# Designing a minibinder for a mannitol-specific EIIA domain

The target is the PTS EIIA type-2 domain of the PTS system mannitol-specific EIICBA component from Buchnera aphidicola subsp. Acyrthosiphon pisum.

Target sequence: FQLNEENIILNQYASNKEEAINIVGKHLVKQGYVKFDYIDSMLEREKMASTWLGESIALPHGTIEAKDSVLKTGIIFCQFPKGVRFGEDVDDIAYLVIGIAAKNNEHIMVVSNITNALDKKDTIQRLSHTTSIKEALSLLTME

Starting binder: SEKFRRELNSFLSQLREQKKRLEEQGYKELVIEIEVDEENGLLIVIIRNGDGELIVRIPMNVLPKDKEQVKRFYVGRRLVKQVLDMQGVKLQ

Backbone model:
Amino acid sequence: FQLNEENIILNQYASNKEEAINIVGKHLVKQGYVKFDYIDSMLEREKMASTWLGESIALPHGTIEAKDSVLKTGIIFCQFPKGVRFGEDVDDIAYLVIGIAAKNNEHIMVVSNITNALDKKDTIQRLSHTTSIKEALSLLTME
Amino acid sequence: SEKFRRELNSFLSQLREQKKRLEEQGYKELVIEIEVDEENGLLIVIIRNGDGELIVRIPMNVLPKDKEQVKRFYVGRRLVKQVLDMQGVKLQ
Repeated sequence: FQLNEENIILNQYASNKEEAINIVGKHLVKQGYVKFDYIDSMLEREKMASTWLGESIALPHGTIEAKDSVLKTGIIFCQFPKGVRFGEDVDDIAYLVIGIAAKNNEHIMVVSNITNALDKKDTIQRLSHTTSIKEALSLLTME
Repeated sequence: SEKFRRELNSFLSQLREQKKRLEEQGYKELVIEIEVDEENGLLIVIIRNGDGELIVRIPMNVLPKDKEQVKRFYVGRRLVKQVLDMQGVKLQ
């Protein structure tokens, strides 16, 4: 899997995390990473325990039982400039929602690379507010 | 603070127990490694696949000096838990 501009969706709006997960999941389907039923698995997984990470980031993904619905490894990076509450506290607001589909152990390496890039404070702020897909891709693929 | 210290120690205990369970079960698709960087006050959680390839390396500040460093510890802890969960492994 290699991140490109088609994996980056800017300027989305959702009133709650379930809506945000549907948006991200539909893009995972559109790219051919997952079957449609993976979206329901993502929603079910989120109910078990929130995928809120902190630092404006959430990592929605499907249950382990849904791995047969993953067609190939991929992610969708989705920006919500007005934020979406993902955690239990009112301030647990995700501006960056990264939908994950991976076969076997491949998604873990993808997640690590992205979270390492996002560990820089300026990167999270810029990704949350950028209107440029090229800038977003550059920030997500920098070391 | 004593609360932070208890949560850190609890997390370490959970990691060590899960590492031990994987080894006792002969589960080789996932390996948990724990390193301490005393000079920088970091706990480093390393997760590798069965081929020894690095899946993730998560440094966490264990001597936080301010509220932001405490928040980053909890971000790291959540990330470790989610990575393990993606592999069907839960900390207890």

Every structure and effect on binding here is a computer prediction, not a measurement.

## Trial 1: Arg57 to Glu, Gln82 to Leu, Met86 to Tyr

How do these swaps affect the starting binder?

Together they are predicted to be very harmful, leaving no reliable binding pose. Leucine cannot make Gln82's hydrogen bonds to the target backbone at Thr51 and Trp52, and tyrosine may fit poorly where Met86 meets target His61 and His107. Binder Arg57 has no lasting contact, but the blame cannot be apportioned. The starting binder remains the working design.

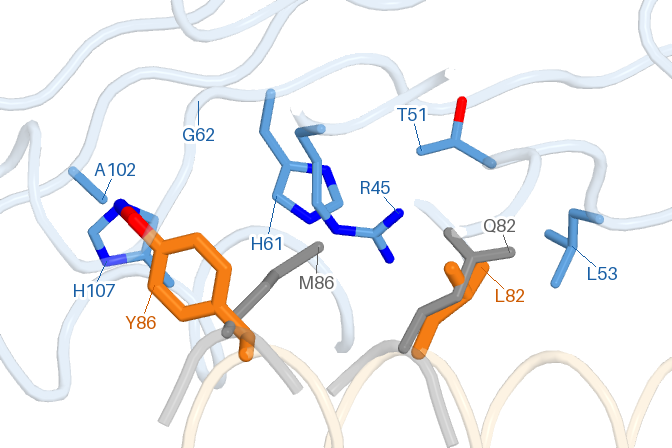
Gln82 to Leu and Met86 to Tyr, old side chains gray and new orange, with target residues including Thr51, His61 and His107 in blue. These views use one predicted model apiece and draw its polar contacts as dashes; some don't hold up in repeat predictions, and the text doesn't count them.

## Trial 2: Gly88 to Asp

What happens when this binder loop glycine gains a side chain?

The swap is predicted to be harmful and is dropped. Aspartate rests against target Ile64, which glycine only grazes. Placing a charge beside that hydrophobic residue may outweigh gains elsewhere, including a salt bridge from binder Arg72 to target Glu55.

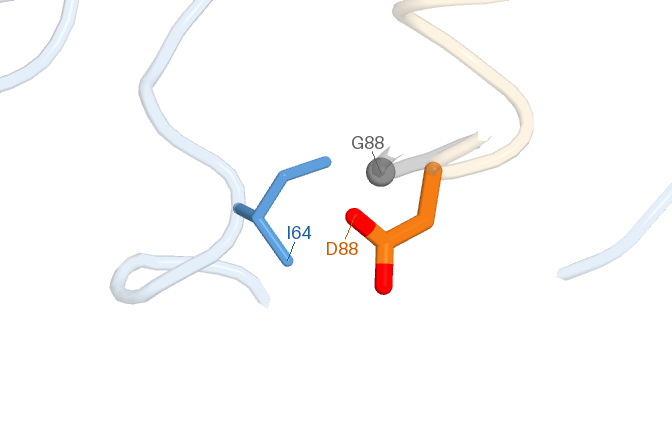
Gly88 to Asp beside target Ile64.

## Trial 3: Leu54 to Trp, Val75 to Ala, Arg78 to Val

What comes of enlarging a strand residue while shrinking two in the binder's second helix?

The combination is predicted to be very harmful and is discarded. Trp54 gains contact with target Ile108, Val111 and Ser112. However, Ala75 largely gives up target Leu53, Gly54 and Glu55, while Val78 loses target Trp52 and the hydrogen bond to Leu53's backbone. Losses along this target loop plausibly outweigh the gain.

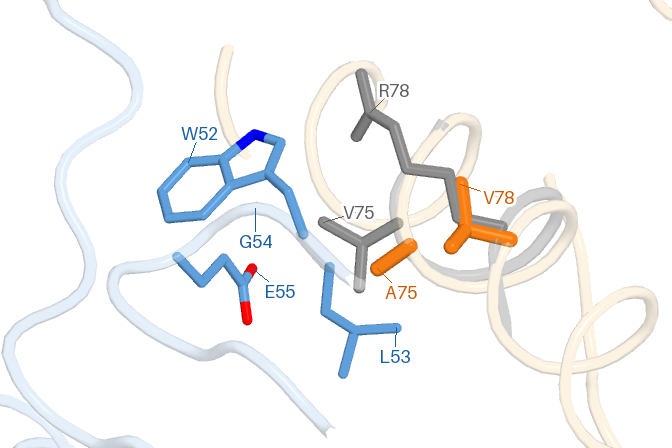
Arg78 to Val and Val75 to Ala with target Trp52 through Glu55.

## Trial 4: Val75 to Phe

How does an aromatic ring fare at this helix position?

It is predicted to be helpful, and Phe75 enters the working design. It keeps valine's contacts with target Leu53, Gly54 and Glu55 and also reaches Ile57, Ile114 and Leu118. The broad ring probably covers this largely hydrophobic patch more fully.

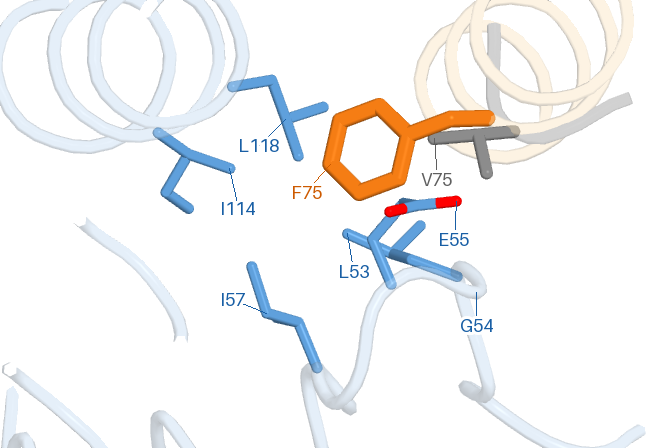
Val75 to Phe with target residues including Leu53, Ile57, Ile114 and Leu118.

## Trial 5: Gln87 to Glu

What does a negative charge do at the end of the same helix?

This swap is predicted to be harmful, so glutamine stays. Gln87 only brushes target Ile64, Asn105 and His107, whereas glutamate hydrogen-bonds to His107. In this setting, the bond may not repay the cost of drawing a charge partly out of water.

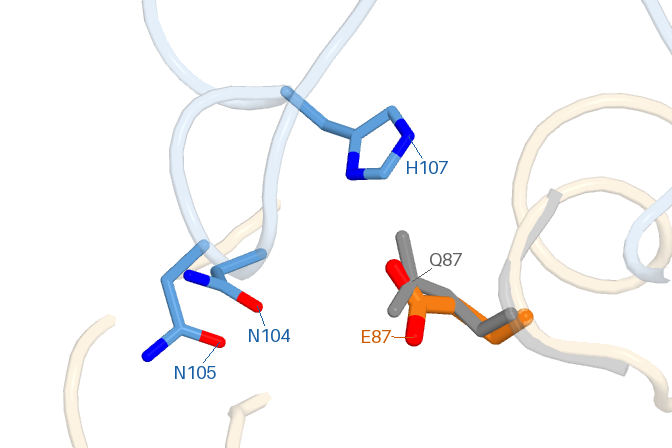
Gln87 to Glu near target Asn104, Asn105 and His107.

## Trial 6: Leu63 to Ser

Does making this binder loop residue small and polar matter?

Serine is predicted to be harmless, with no real gain, and is not kept. Neither side chain stays in touch with the target, which probably explains the indifference.

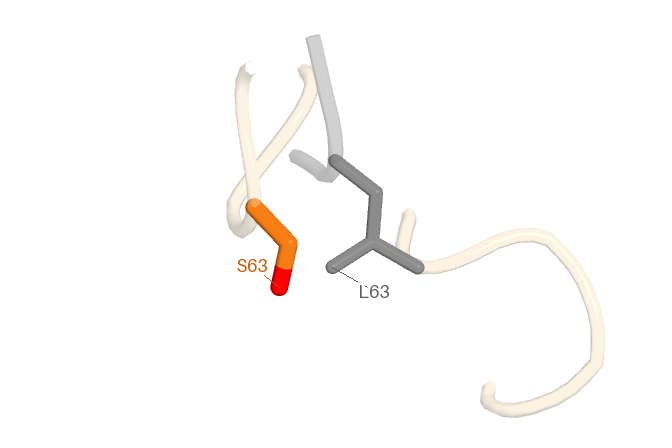
Leu63 to Ser, with no target residue near enough to draw.

## Trial 7: Phe75 to Val, Asp85 to Gln, Gln87 to Leu

How does the working design respond to these helix swaps?

They are predicted to be harmful and are set aside. Val75 no longer reaches target Ile57 or Ile114. Asp85's salt bridge to target Arg45 and hydrogen bond to His61 give way to just a hydrogen bond to Arg45. Binder Leu87, like glutamine, hardly meets the target. Reduced packing and lost charge pairing could both contribute.

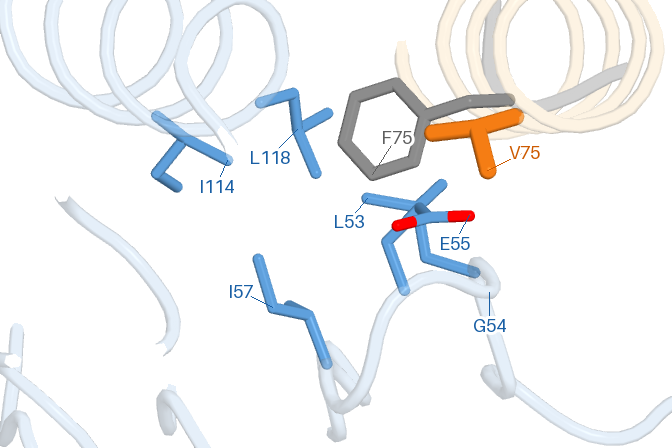
Phe75 to Val with target residues including Leu53, Ile57 and Ile114.

## Trial 8: Lys71 to Glu, Arg78 to Leu, Asp85 to His

What follows from changing the charges along this helix?

The set is predicted to be very harmful and is rejected, as the binder can no longer be placed with confidence. Leucine replaces the arginine lying against target Trp52 and Leu53, and histidine removes the negative partner of target Arg45. Glu71 might also repel target Glu55, which lysine grazes. No single cause is isolated.

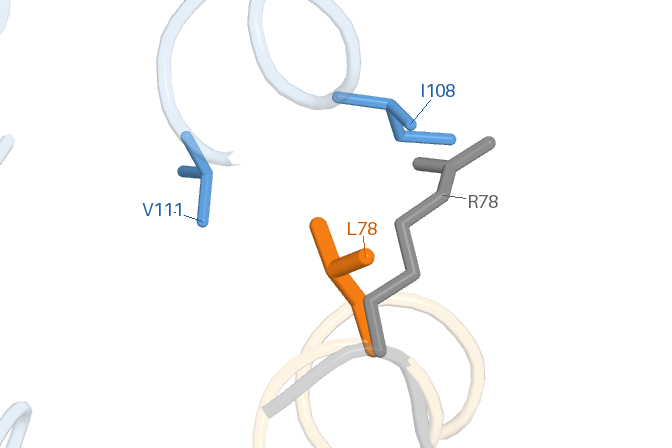
Arg78 to Leu, with the old binder overlaid on the new pose, near target Ile108 and Val111.

## Trial 9: Val56 to Met

What does a longer side chain do on the binder's third strand?

It is predicted to be harmless but no improvement, so valine stays. Valine touches target Val111, and methionine adds Ile108 and Ser112. The pose shifts, however, and binder Phe75 loses target Ile57 and Leu118, so gains and losses may cancel.

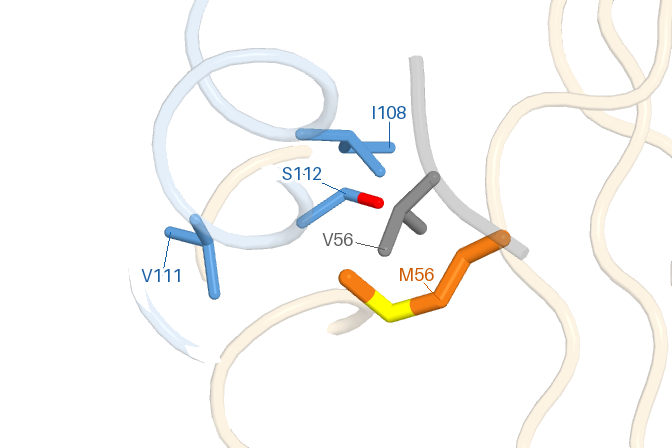
Val56 to Met with target Ile108, Val111 and Ser112.

## Trial 10: Phe75 to Tyr

What if the ring carries a hydroxyl group?

Tyrosine is predicted to be harmless, performing about the same, and Phe75 is retained. In a shifted pose, it keeps target Leu53, Gly54 and Glu55 but loses Ile57, Ile114 and Leu118. This suggests that a ring against the target loop matters more than those additional contacts.

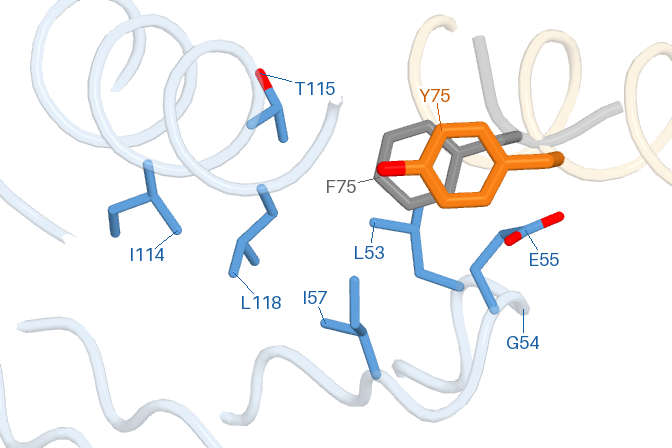
Phe75 to Tyr with target residues including Leu53, Gly54 and Glu55.

## Trial 11: Met86 to Asn

How does a short, polar side chain compare at this helix position?

Asparagine is predicted to be very harmful, yielding no dependable pose, and is dropped. Met86 nestles against target His61, Ile100 and His107, a site that probably needs its nonpolar reach.

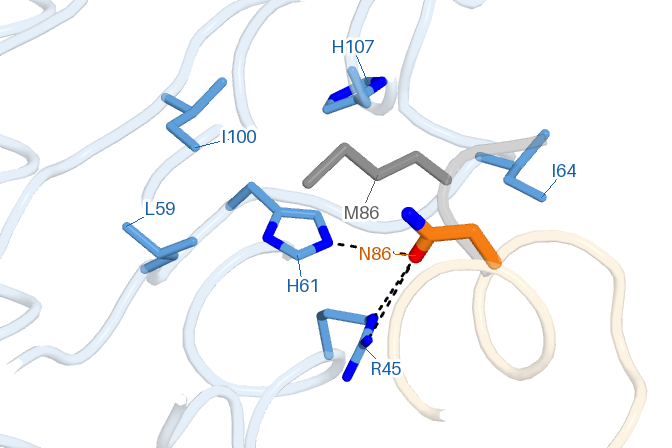
Met86 to Asn with target residues including His61, Ile100 and His107.

## Trial 12: Asn49 to Thr

What does threonine change on the binder's second strand?

The swap is predicted to be very helpful and joins the working design. Asparagine only skims target Asn105, while threonine hydrogen-bonds to its backbone and presses against Ile108. Having both a hydroxyl and a methyl group seems to suit this mixed surface. The pose also shifts, bringing binder Ile47 onto target Ile108 and giving binder Glu53 a backbone hydrogen bond to target Ser112.

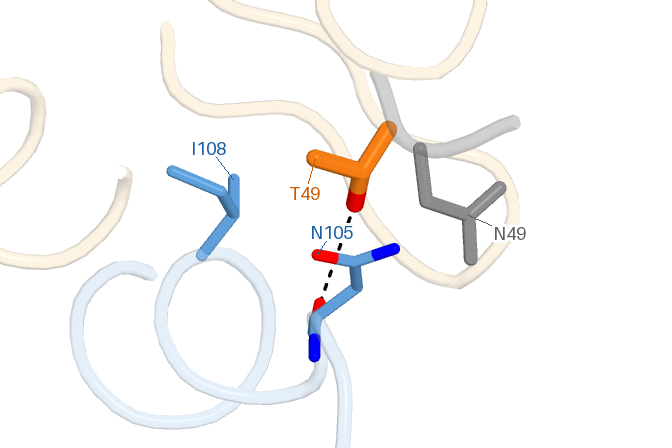
Asn49 to Thr with target Asn105 and Ile108.

## Trial 13: Thr49 to Arg, Gly52 to Ala, Gln87 to Glu

How do these strand and helix swaps fare together?

They are predicted to be helpful, and all are carried forward. Arg49 gives up target Ile108 but lies against Asn105 and hydrogen-bonds to it. Ala52 settles on target Ile108 and Met109, which glycine scarcely reaches, and Glu87 firms up a glancing contact with Ile108. Added packing may explain the gain, but no swap can claim it alone. Since Glu87 is predicted to be harmful in trial 5, either its setting matters or its companions compensate.

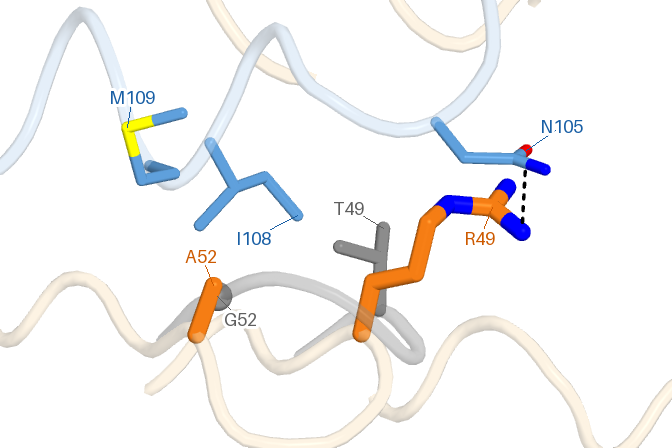
Thr49 to Arg and Gly52 to Ala with target Asn105, Ile108 and Met109.

## Trial 14: Arg48 to Leu

What happens when this binder strand residue turns hydrophobic?

Leucine is predicted to be harmless, without benefit, and is not adopted. Arginine merely brushes target Ile108 and leucine makes no lasting contact, so the position appears peripheral.

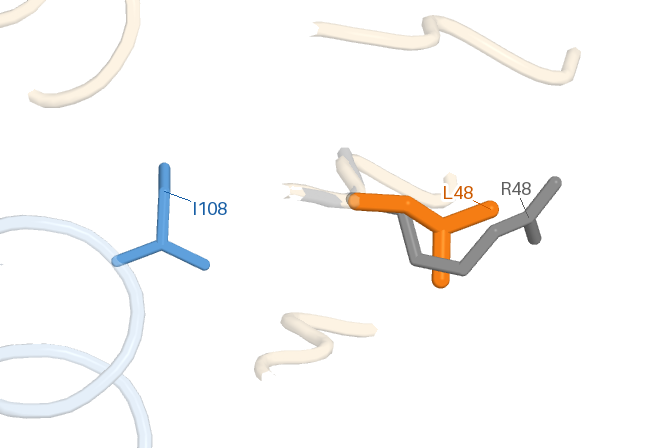
Arg48 to Leu near target Ile108.

## The resulting design

The best design is that of trial 13, predicted to be far better than the start and with a confidently modelled interface. Its net swaps are Asn49 to Arg, Gly52 to Ala, Val75 to Phe and Gln87 to Glu.

Final binder: SEKFRRELNSFLSQLREQKKRLEEQGYKELVIEIEVDEENGLLIVIIRRGDAELIVRIPMNVLPKDKEQVKRFYFGRRLVKQVLDMEGVKLQ

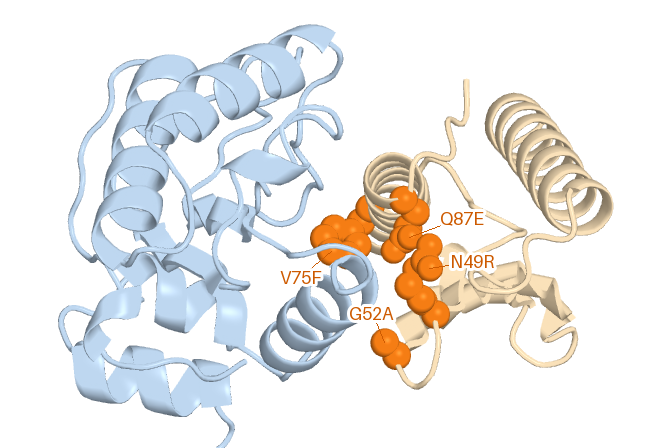
The final complex, target pale blue and binder pale orange, with changed side chains as orange spheres.

## What this target wants

Along the binder's second helix, the predictions favor an aromatic ring at 75 against target Leu53 through Glu55, and a long nonpolar side chain, methionine, at 86 against target His61 and His107. They also favor keeping Arg78 and Gln82 for hydrogen bonds to the target backbone, and Asp85 opposite target Arg45, although these are tested only in combinations.

On the strands, they favor a hydrogen-bonding residue at 49 that engages target Asn105: threonine, or arginine alongside Ala52 and Glu87. Binder Ile47 and Ala52 supply nonpolar cover for target Ile108.

They disfavor a short polar residue at 86, aspartate at 88, and stripping several helix contacts at once. Extra contacts alone do not ensure better predicted binding.